# Editing a minibinder against a Micrococcaceae GntR family regulator

The target is a GntR family transcriptional regulator from Micrococcaceae, possibly a single domain of it.

Target sequence: MVRQLTLTDVNELFDVRLCLETFAARMAAIRVAAGEPGGRLQELLDDTRQAIDDDRTDDVVRLSAAFHAEIVRLSGNRLLIESVKPLFGRMRWIFGLAHNRSNELQRDEHMELCNAILGGKAELAYTLAYSHIELGREPVLKGLAETLEP

Starting binder: SSIEEKLAETIETLERLIRQQKREIDENSKGGNGEKVERAKQELRSLRRALRRLKDLRRRRRRRRRRDDDDDD

The two are predicted to dock like this:
Amino acid sequence: MVRQLTLTDVNELFDVRLCLETFAARMAAIRVAAGEPGGRLQELLDDTRQAIDDDRTDDVVRLSAAFHAEIVRLSGNRLLIESVKPLFGRMRWIFGLAHNRSNELQRDEHMELCNAILGGKAELAYTLAYSHIELGREPVLKGLAETLEP
Amino acid sequence: SSIEEKLAETIETLERLIRQQKREIDENSKGGNGEKVERAKQELRSLRRALRRLKDLRRRRRRRRRRDDDDDD
């Protein structure tokens, strides 16, 4: 039994993600608009599609976490990049525990966000990142409700 | 409450971006920019989907709040 995380901890994690990842998405789009390369976002989406098609659930979880981490890396903010590493480690563990999430819907949301970032559309990228994270909160909490204490 | 304020703000931003995209589609359709039009239409569909889902979320949270605010002894 894992006693380190509670549902309250997961809620707080989502609050932090709403602050940090939305900022990172905006900055990544600004940097792409200024001529910086788009990194590995498209590759991660392609790999995720293949993992879903092959029913490789652990890879889908790993690739989802990698997608979010890549957005933060593309933000170019070194303090932010270092600061989120513990959060993403925890997030990957949480995603592995939360069963029956719609992998197709999640990948579609990642694709829309990727397109906004690669298109250099900072306000759209911020807004789609917010939407993606907030819409994910309730399904993750429901998937963990019988595993974690309140 | 701060989270609720950001949800409302995000919904307003999506509504603005949708209006913007509709105007862009109209303008580019008249100019014969087919590739731009199709890309803009795809983005419009994504924005509408996100808006619908966030409005549904806001409605569910408002109903939950009303039930929680109803008096019990």
């Amino acid at each position: 039994m894992v006693r380190q995380l509670t549902l309250t901890d997961v809620n707080e994690l989502f609050d932090v993600r709403l602050c940090l990842e939305t900022f990172a998405a905006r900055m990544a789009a600004i940097r792409v608009a200024a001529g910086e390369p788009g990194g590995r976002l498209q590759e991660l989406l392609d790999d995720t599609r293949q993992a879903i098609d092959d029913d490789r659930t652990d890879d889908v979880v790993r690739l989802s976490a990698a997608f979010h981490a890549e957005i933060v890396r593309l933000s170019g903010n070194r303090l932010l990049i270092e600061s989120v590493k513990p959060l993403f480690g925890r997030m990957r563990w949480i995603f592995g525990l939360a069963h029956n999430r719609s992998n197709e819907l999640q990948r579609d949301e990642h694709m829309e966000l990727c397109n906004a970032i690669l298109g250099g559309k900072a306000e759209l990228a911020y807004t789609l990142a917010y939407s993606h994270i907030e819409l994910g909160r309730e399904p993750v909490l429901k998937g963990l409700a019988e595993t974690l204490e309140p | 409450s701060s989270i609720e304020e950001k949800l409302a703000e995000t919904i307003e931003t999506l509504e603005r971006l949708i209006r913007q995209q509709k105007r862009e589609i109209d303008e580019n359709s008249k100019g014969g920019n087919g590739e731009k039009v199709e890309r803009a239409k795809q983005e419009l569909r994504s924005l509408r989907r996100a808006l619908r889902r966030l409005k549904d979320l806001r409605r569910r949270r408002r109903r939950r709040r009303r039930r929680d605010d109803d008096d019990d002894d």

Every structure and effect reported here comes from computational prediction, and none is measured.

## Design 1: T10Y

The binder's Thr10, in helix 1, rests against the target's Tyr130. T10Y — predicted call: far worse.

No reliable bound arrangement emerges, so there are no new contacts to read. The space beside the target's ring may be too tight for a tyrosine. The starting binder remains the baseline, the best design so far.

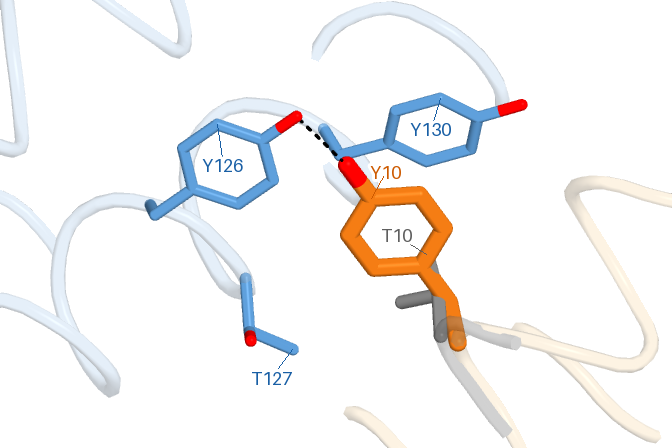
T10Y beside the target's Tyr126, Thr127 and Tyr130, with the old side chain gray, the new one orange and target residues blue. Only one of the repeated predictions is pictured each time, with dashes for its possible hydrogen bonds; the discussion ignores those that don't recur across predictions.

## Design 2: V37T

The binder's Val37, in helix 2, has no consistent contact with the target. V37T yields a binder that, compared to the baseline, is predicted to grip just as firmly.

Threonine stays clear of the target too. Trading a methyl for a hydroxyl away from the interface probably changes little, and the edit is not kept.

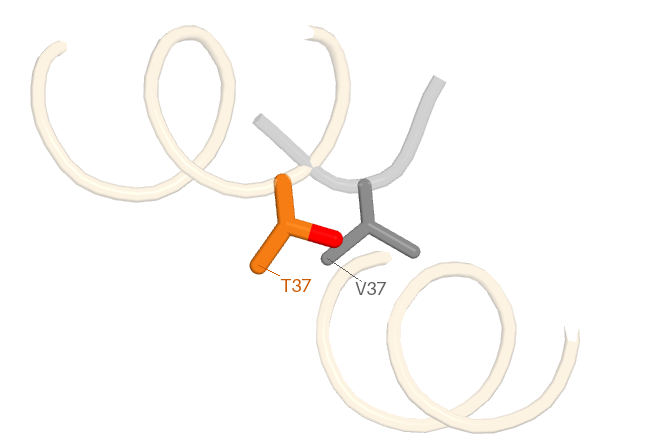
V37T, with no target residue near enough to draw.

## Design 3: S46Y

The binder's Ser46, in helix 2, lies against the target's Glu112 and hydrogen-bonds to it. The predicted binding outlook for S46Y is strongly positive.

Tyrosine gives up the hydrogen bond but packs against both Glu109 and Glu112 of the target. Covering more surface, including the nonpolar stems of these glutamates, seems to be worth more than serine's polar contact. The gain comes even though the binder's Glu43 now sits near the like charge of target Glu112. S46Y enters the baseline.

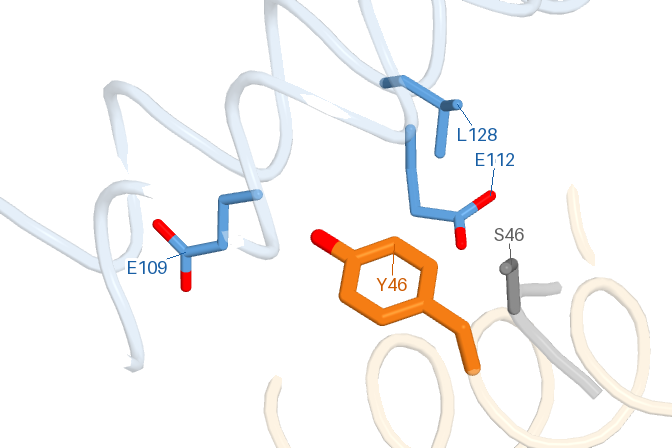
S46Y with the target's Glu109, Glu112 and Leu128.

## Design 4: I3R

Near the start of helix 1, the binder's Ile3 only grazes the target's Asp15, Tyr130 and Glu134. I3R — predicted call: better.

Arginine forms a salt bridge with target Asp15 and lies along target Arg137. Pairing with the acid probably outweighs the repulsion between the arginines. Elsewhere, binder Leu17 gains contact with target Thr127, while binder Leu57 eases off target Glu134. The baseline now carries I3R and S46Y.

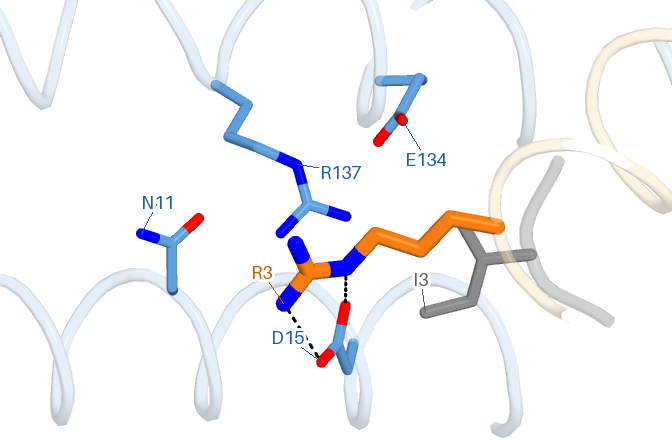
I3R among the target's Asn11, Asp15, Glu134 and Arg137.

## Design 5: L54M/R61S

In helix 2, the binder's Leu54 packs against the target's Ser131 and Leu135. Binder Arg61 forms a salt bridge with target Glu134, close to target Arg137. L54M/R61S yields a binder expected to hold the target less firmly than the baseline does.

Methionine keeps leucine's partners and also reaches target Tyr130, while serine makes no lasting contact. Binder Leu7 also loses its backbone hydrogen bond to target Tyr130. The missing salt bridge is a plausible cost, but the effects of the two edits cannot be separated. Neither is kept.

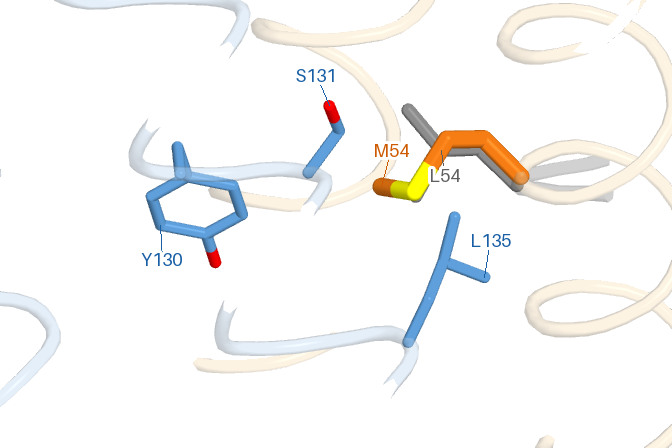
L54M with the target's Tyr130, Ser131 and Leu135.

## Design 6: T10N

This edit replaces the binder's Thr10, which leans on the target's Tyr130, with asparagine. Its predicted binding outlook is likely neutral.

Asparagine preserves that contact. Binder Leu7 gains packing on the same ring, while binder Lys6 loses a hydrogen bond to target Tyr126. A compact polar residue apparently fits where tyrosine does not. The baseline keeps Thr10.

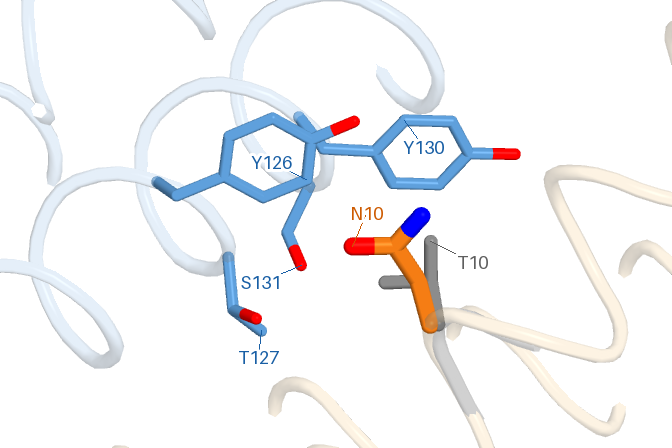
T10N beside the target's Tyr126, Thr127, Tyr130 and Ser131.

## Design 7: R16H/L17F

In helix 1, the binder's Arg16 makes a salt bridge with the target's Glu123, and binder Leu17 sits against target Glu123, Leu124 and Thr127. R16H/L17F — predicted call: worse.

Histidine, shorter and mostly uncharged, loses touch with the target. Phenylalanine retains target Glu123 and Leu124 but not Thr127, and the binder's Thr13 and Leu47 lose packing as well. The broken charge pair, the bulkier ring or both could be responsible. Both edits are dropped.

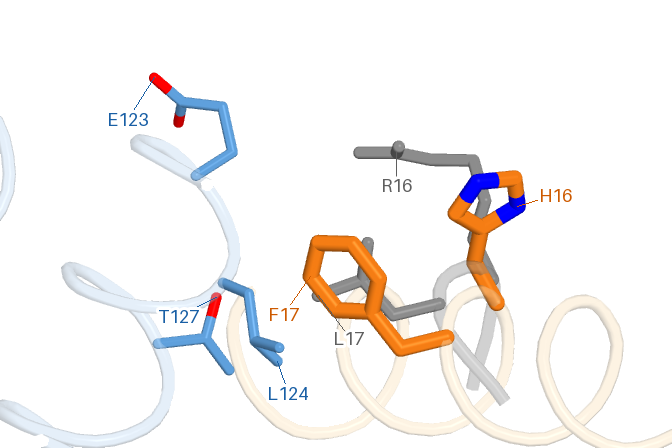
R16H/L17F facing the target's Glu123, Leu124 and Thr127.

## Design 8: L54K/R61H

The binder's Leu54 covers the target's Ser131 and Leu135, and binder Arg61 pairs with target Glu134. L54K/R61H yields a binder predicted to grip far less firmly than the baseline.

The binder docks differently, with Lys54 bridging to target Glu112 and His61 making no stable contact. A charge may be unwelcome against the nonpolar target Leu135, though the loss of binder Arg61 could also contribute. The baseline is unchanged.

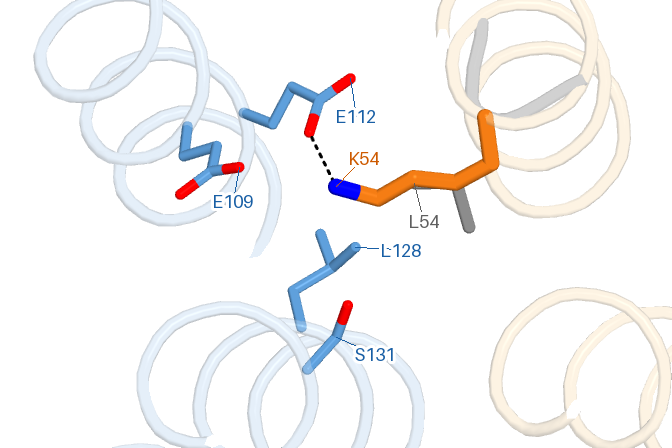
L54K with the target's Glu109, Glu112, Leu128 and Ser131, the baseline binder overlaid on this design's pose.

## Design 9: R16Y/L57K

The binder's Arg16 pairs with the target's Glu123, while binder Leu57, in helix 2, just brushes target Glu134, Leu135 and Glu138. The computed binding outlook for R16Y/L57K is strongly negative.

The binder has no dependable placement on the target. Removing a charge partner from one helix while adding charge at a nonpolar position on the other may be too disruptive, but this design cannot apportion the blame. Neither edit is carried forward.

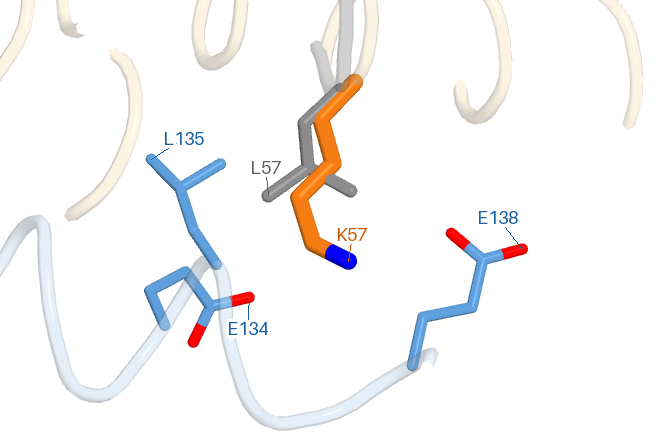
L57K near the target's Glu134, Leu135 and Glu138.

## Design 10: R60L

The binder's Arg60, in helix 2, forms a salt bridge with the target's Glu138. R60L — predicted call: worse.

Leucine finds no regular partner. Contacts shift further away too: binder Arg49 gains a salt bridge with target Glu112, while binder Leu17 comes off target Leu124 and Thr127. The gains apparently fail to make up for the lost charge pair and packing. Arg60 stays in the baseline.

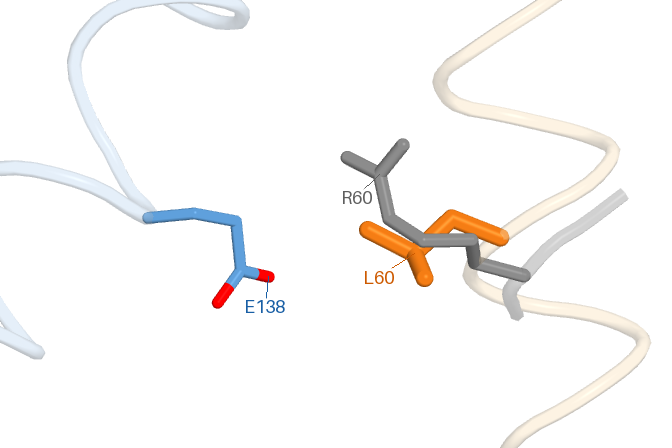
R60L and the target's Glu138.

## Design 11: L57K

Here the only change is at the binder's Leu57, which lightly touches the target's Glu134, Leu135 and Glu138. L57K yields a binder that, compared to the baseline, is modelled as gripping less firmly.

Lysine packs against target Glu134 and forms a salt bridge with it, so the contacts alone do not explain the decline. Leucine may be valuable as nonpolar cover near target Leu135, or as support for the binder's own fold. The milder loss than in design 9 suggests that R16Y adds to the damage there. The edit is set aside.

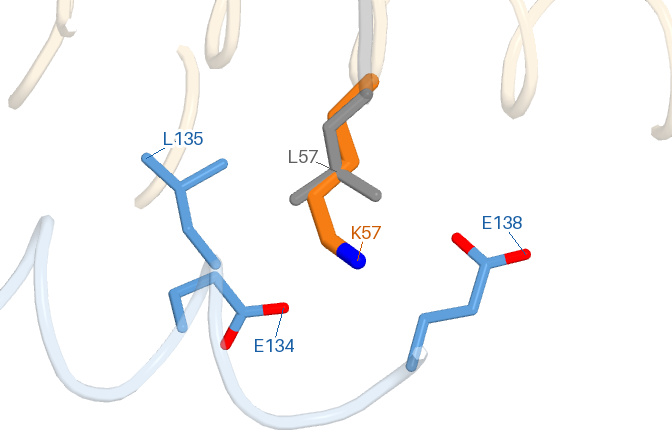
L57K alongside the target's Glu134, Leu135 and Glu138.

## Design 12: L7Y

The binder's Leu7, in helix 1, has a backbone hydrogen bond to the target's Tyr130. The expected binding outlook for L7Y is strongly negative.

Tyrosine packs against target Tyr130 and Glu134 and hydrogen-bonds to the latter. Meanwhile, binder Arg61 loses its salt bridge to that glutamate, and binder Arg3 and Leu47 lose packing. The ring seems to win its contacts by displacing more useful ones. Leu7 is retained.

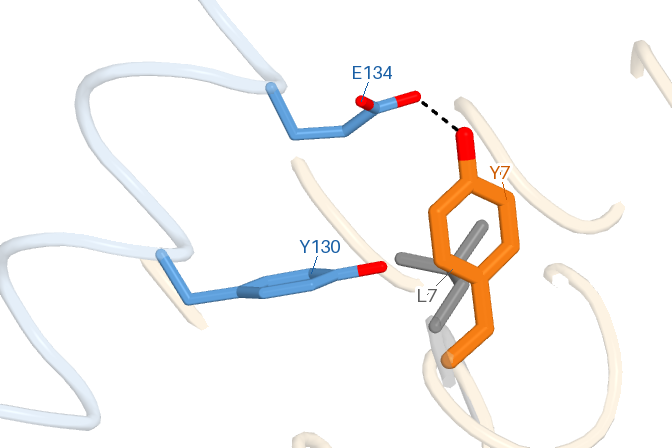
L7Y with the target's Tyr130 and Glu134.

## Design 13: K6Y

The binder's Lys6, in helix 1, lies against the target's Tyr126 and Tyr130 and hydrogen-bonds to Tyr126. K6Y — predicted call: worse.

Tyrosine keeps these interactions, packs against target Leu18, and adds hydrogen bonds to that residue's backbone and to target Thr22. The richer contacts do not account for the result. Lysine's flexibility or positive charge may suit a site lined with aromatic rings. The baseline keeps Lys6.

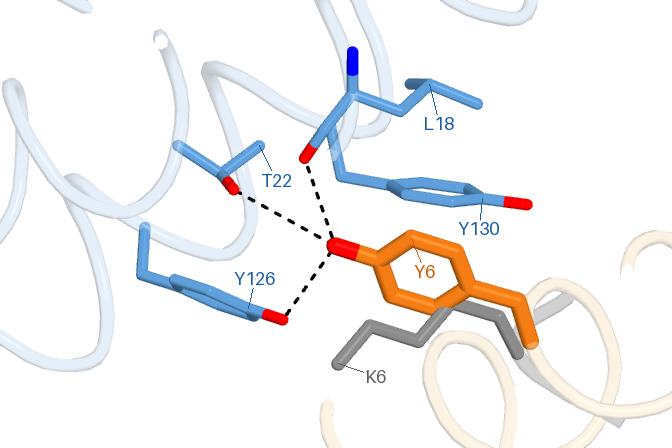
K6Y among the target's Leu18, Thr22, Tyr126 and Tyr130.

## Design 14: Y46I/A50V

The binder's Tyr46 spreads over the target's Glu109, Glu112 and Leu128. One turn along helix 2, binder Ala50 only skims target Leu135. Y46I/A50V yields a binder predicted to grip more firmly than the baseline.

Isoleucine packs only on target Glu112, and valine lightly touches target Leu128 and Ser131. Around them, binder Arg49 gains a salt bridge with target Glu112, while binder Glu43 leaves that like charge and settles on target Leu124. Binder Leu57 now packs on target Leu135. Redistributing the bulk may seat the helix better, though neither edit can be credited alone. Both join I3R in the baseline.

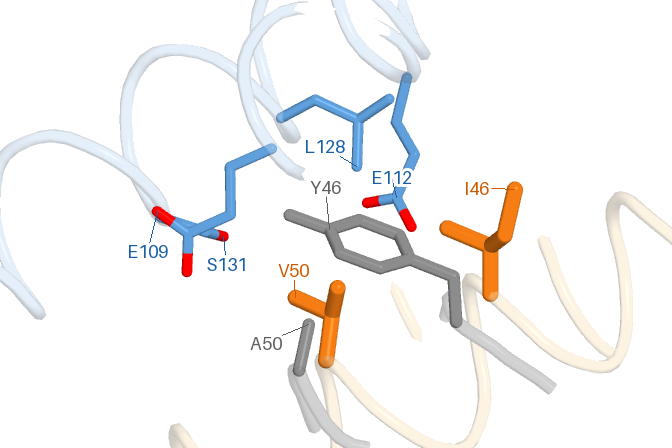
Y46I/A50V with the target's Glu109, Glu112, Leu128 and Ser131.

## Design 15: T10N

In the updated baseline, the binder's Thr10 still rests on the target's Tyr130. The predicted binding outlook for T10N is likely neutral.

Asparagine holds that contact and adds a hydrogen bond to target Thr127, but binder Lys6 loses both its packing and its hydrogen bond with target Tyr126. The gains and losses appear to cancel, much as in design 6. Thr10 stays.

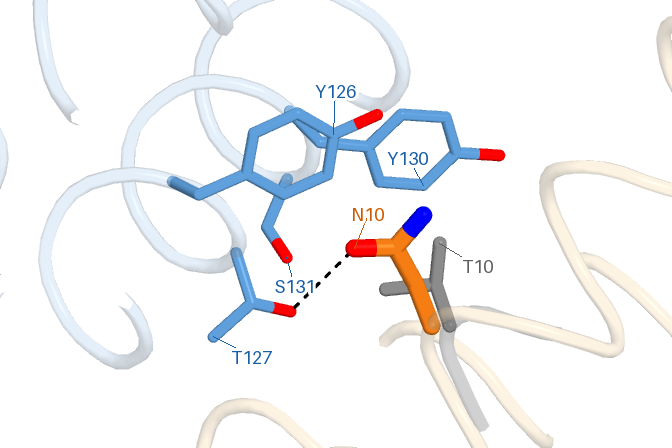
T10N in the updated binder, near the target's Tyr126, Thr127, Tyr130 and Ser131.

## Design 16: L57N

The binder's Leu57 now sits against the target's Leu135. L57N — predicted call: worse.

Asparagine still touches that leucine, but binder Arg61 loses a salt bridge with target Glu138. A polar amide is probably a poor partner for a nonpolar side chain, and it favors helices less. Together with L57K, this suggests that binder position 57 prefers to be hydrophobic. The edit is dropped.

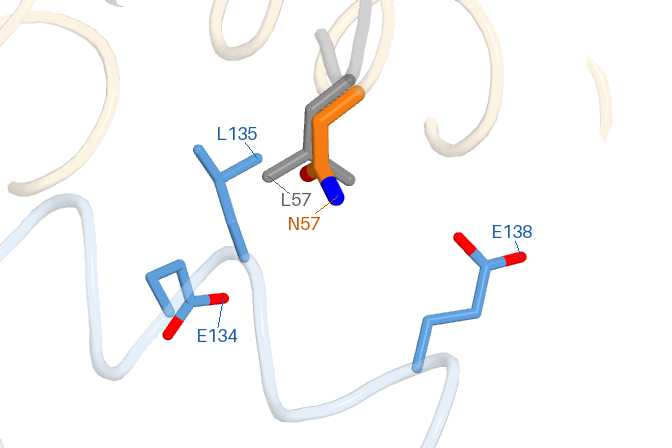
L57N beside the target's Glu134, Leu135 and Glu138.

## Design 17: R64A/D69R

Toward the end of helix 2, the binder's Arg64 pairs with the target's Glu138, while binder Asp69 has no consistent target contact. R64A/D69R yields a binder expected to grip about as firmly as the baseline.

Neither new residue engages the target. The lost salt bridge may be dispensable because binder Arg61 also reaches target Glu138 in the baseline, although compensation by D69R cannot be excluded. Neither edit is adopted.

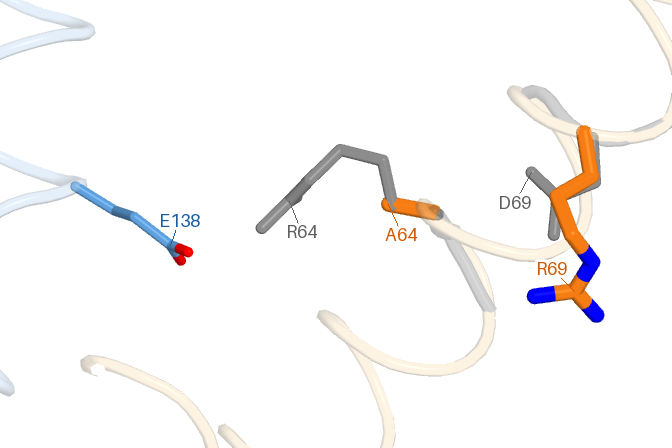
R64A/D69R with the target's Glu138.

## Design 18: I46L/L47F

In helix 2, the binder's Ile46 packs on the target's Glu112, and binder Leu47 makes only glancing contact with target Leu124. The computed binding outlook for I46L/L47F is likely neutral.

Leucine keeps the contact with target Glu112, and phenylalanine presses against target Leu124. However, binder Glu43 comes off that leucine, and binder Lys6 and Leu17 lose some packing. The pair seems to exchange contacts without a net gain, and the baseline stands.

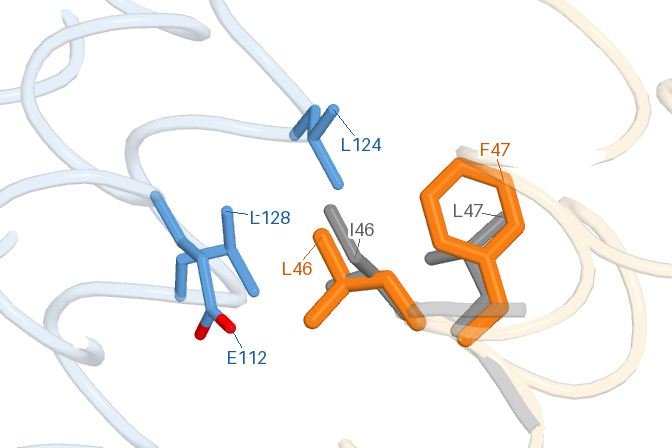
I46L/L47F with the target's Glu112, Leu124 and Leu128.

## The best design and what this target wants

Design 14 is the best overall, carrying I3R/S46I/A50V relative to the start. It is predicted to bind far better than the starting binder, with a confidently modelled interface.

Final binder: SSREEKLAETIETLERLIRQQKREIDENSKGGNGEKVERAKQELRILRRVLRRLKDLRRRRRRRRRRDDDDDD

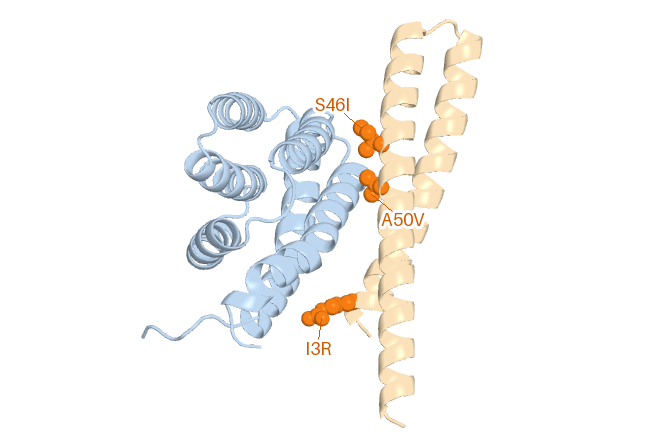
The whole final complex, with the target pale blue, the binder pale orange and side chains that differ from the start as orange spheres.

On binder helix 1, the predictions favor arginine at position 3 to meet target Asp15. Around target Tyr126 and Tyr130, they favor Lys6, Leu7 and a compact residue at binder position 10, either threonine or asparagine. Binder Arg16 and Leu17 look worth keeping opposite target Glu123, although they are only changed in paired edits.

On binder helix 2, they favor a larger, more hydrophobic residue than serine at position 46, over target Glu112, with the Ile46/Val50 combination ahead of Tyr46/Ala50. Leucine is preferred at binder position 57, against target Leu135, and probably at 54 as well. Arginines line the target's acidic residues: binder Arg49 meets Glu112, Arg53 meets Glu109, and Arg61 meets Glu134 and Glu138. Binder Arg60 does better than leucine, whereas Arg64 appears more expendable.

The predictions argue against tyrosine at binder positions 6, 7 and 10, polar or charged residues at 57, and removing the positive charge at 16, 60 or 61, with the evidence for 16 and 61 coming from paired edits. They favor an added hydrogen bond or salt bridge only when it suits the surrounding interface.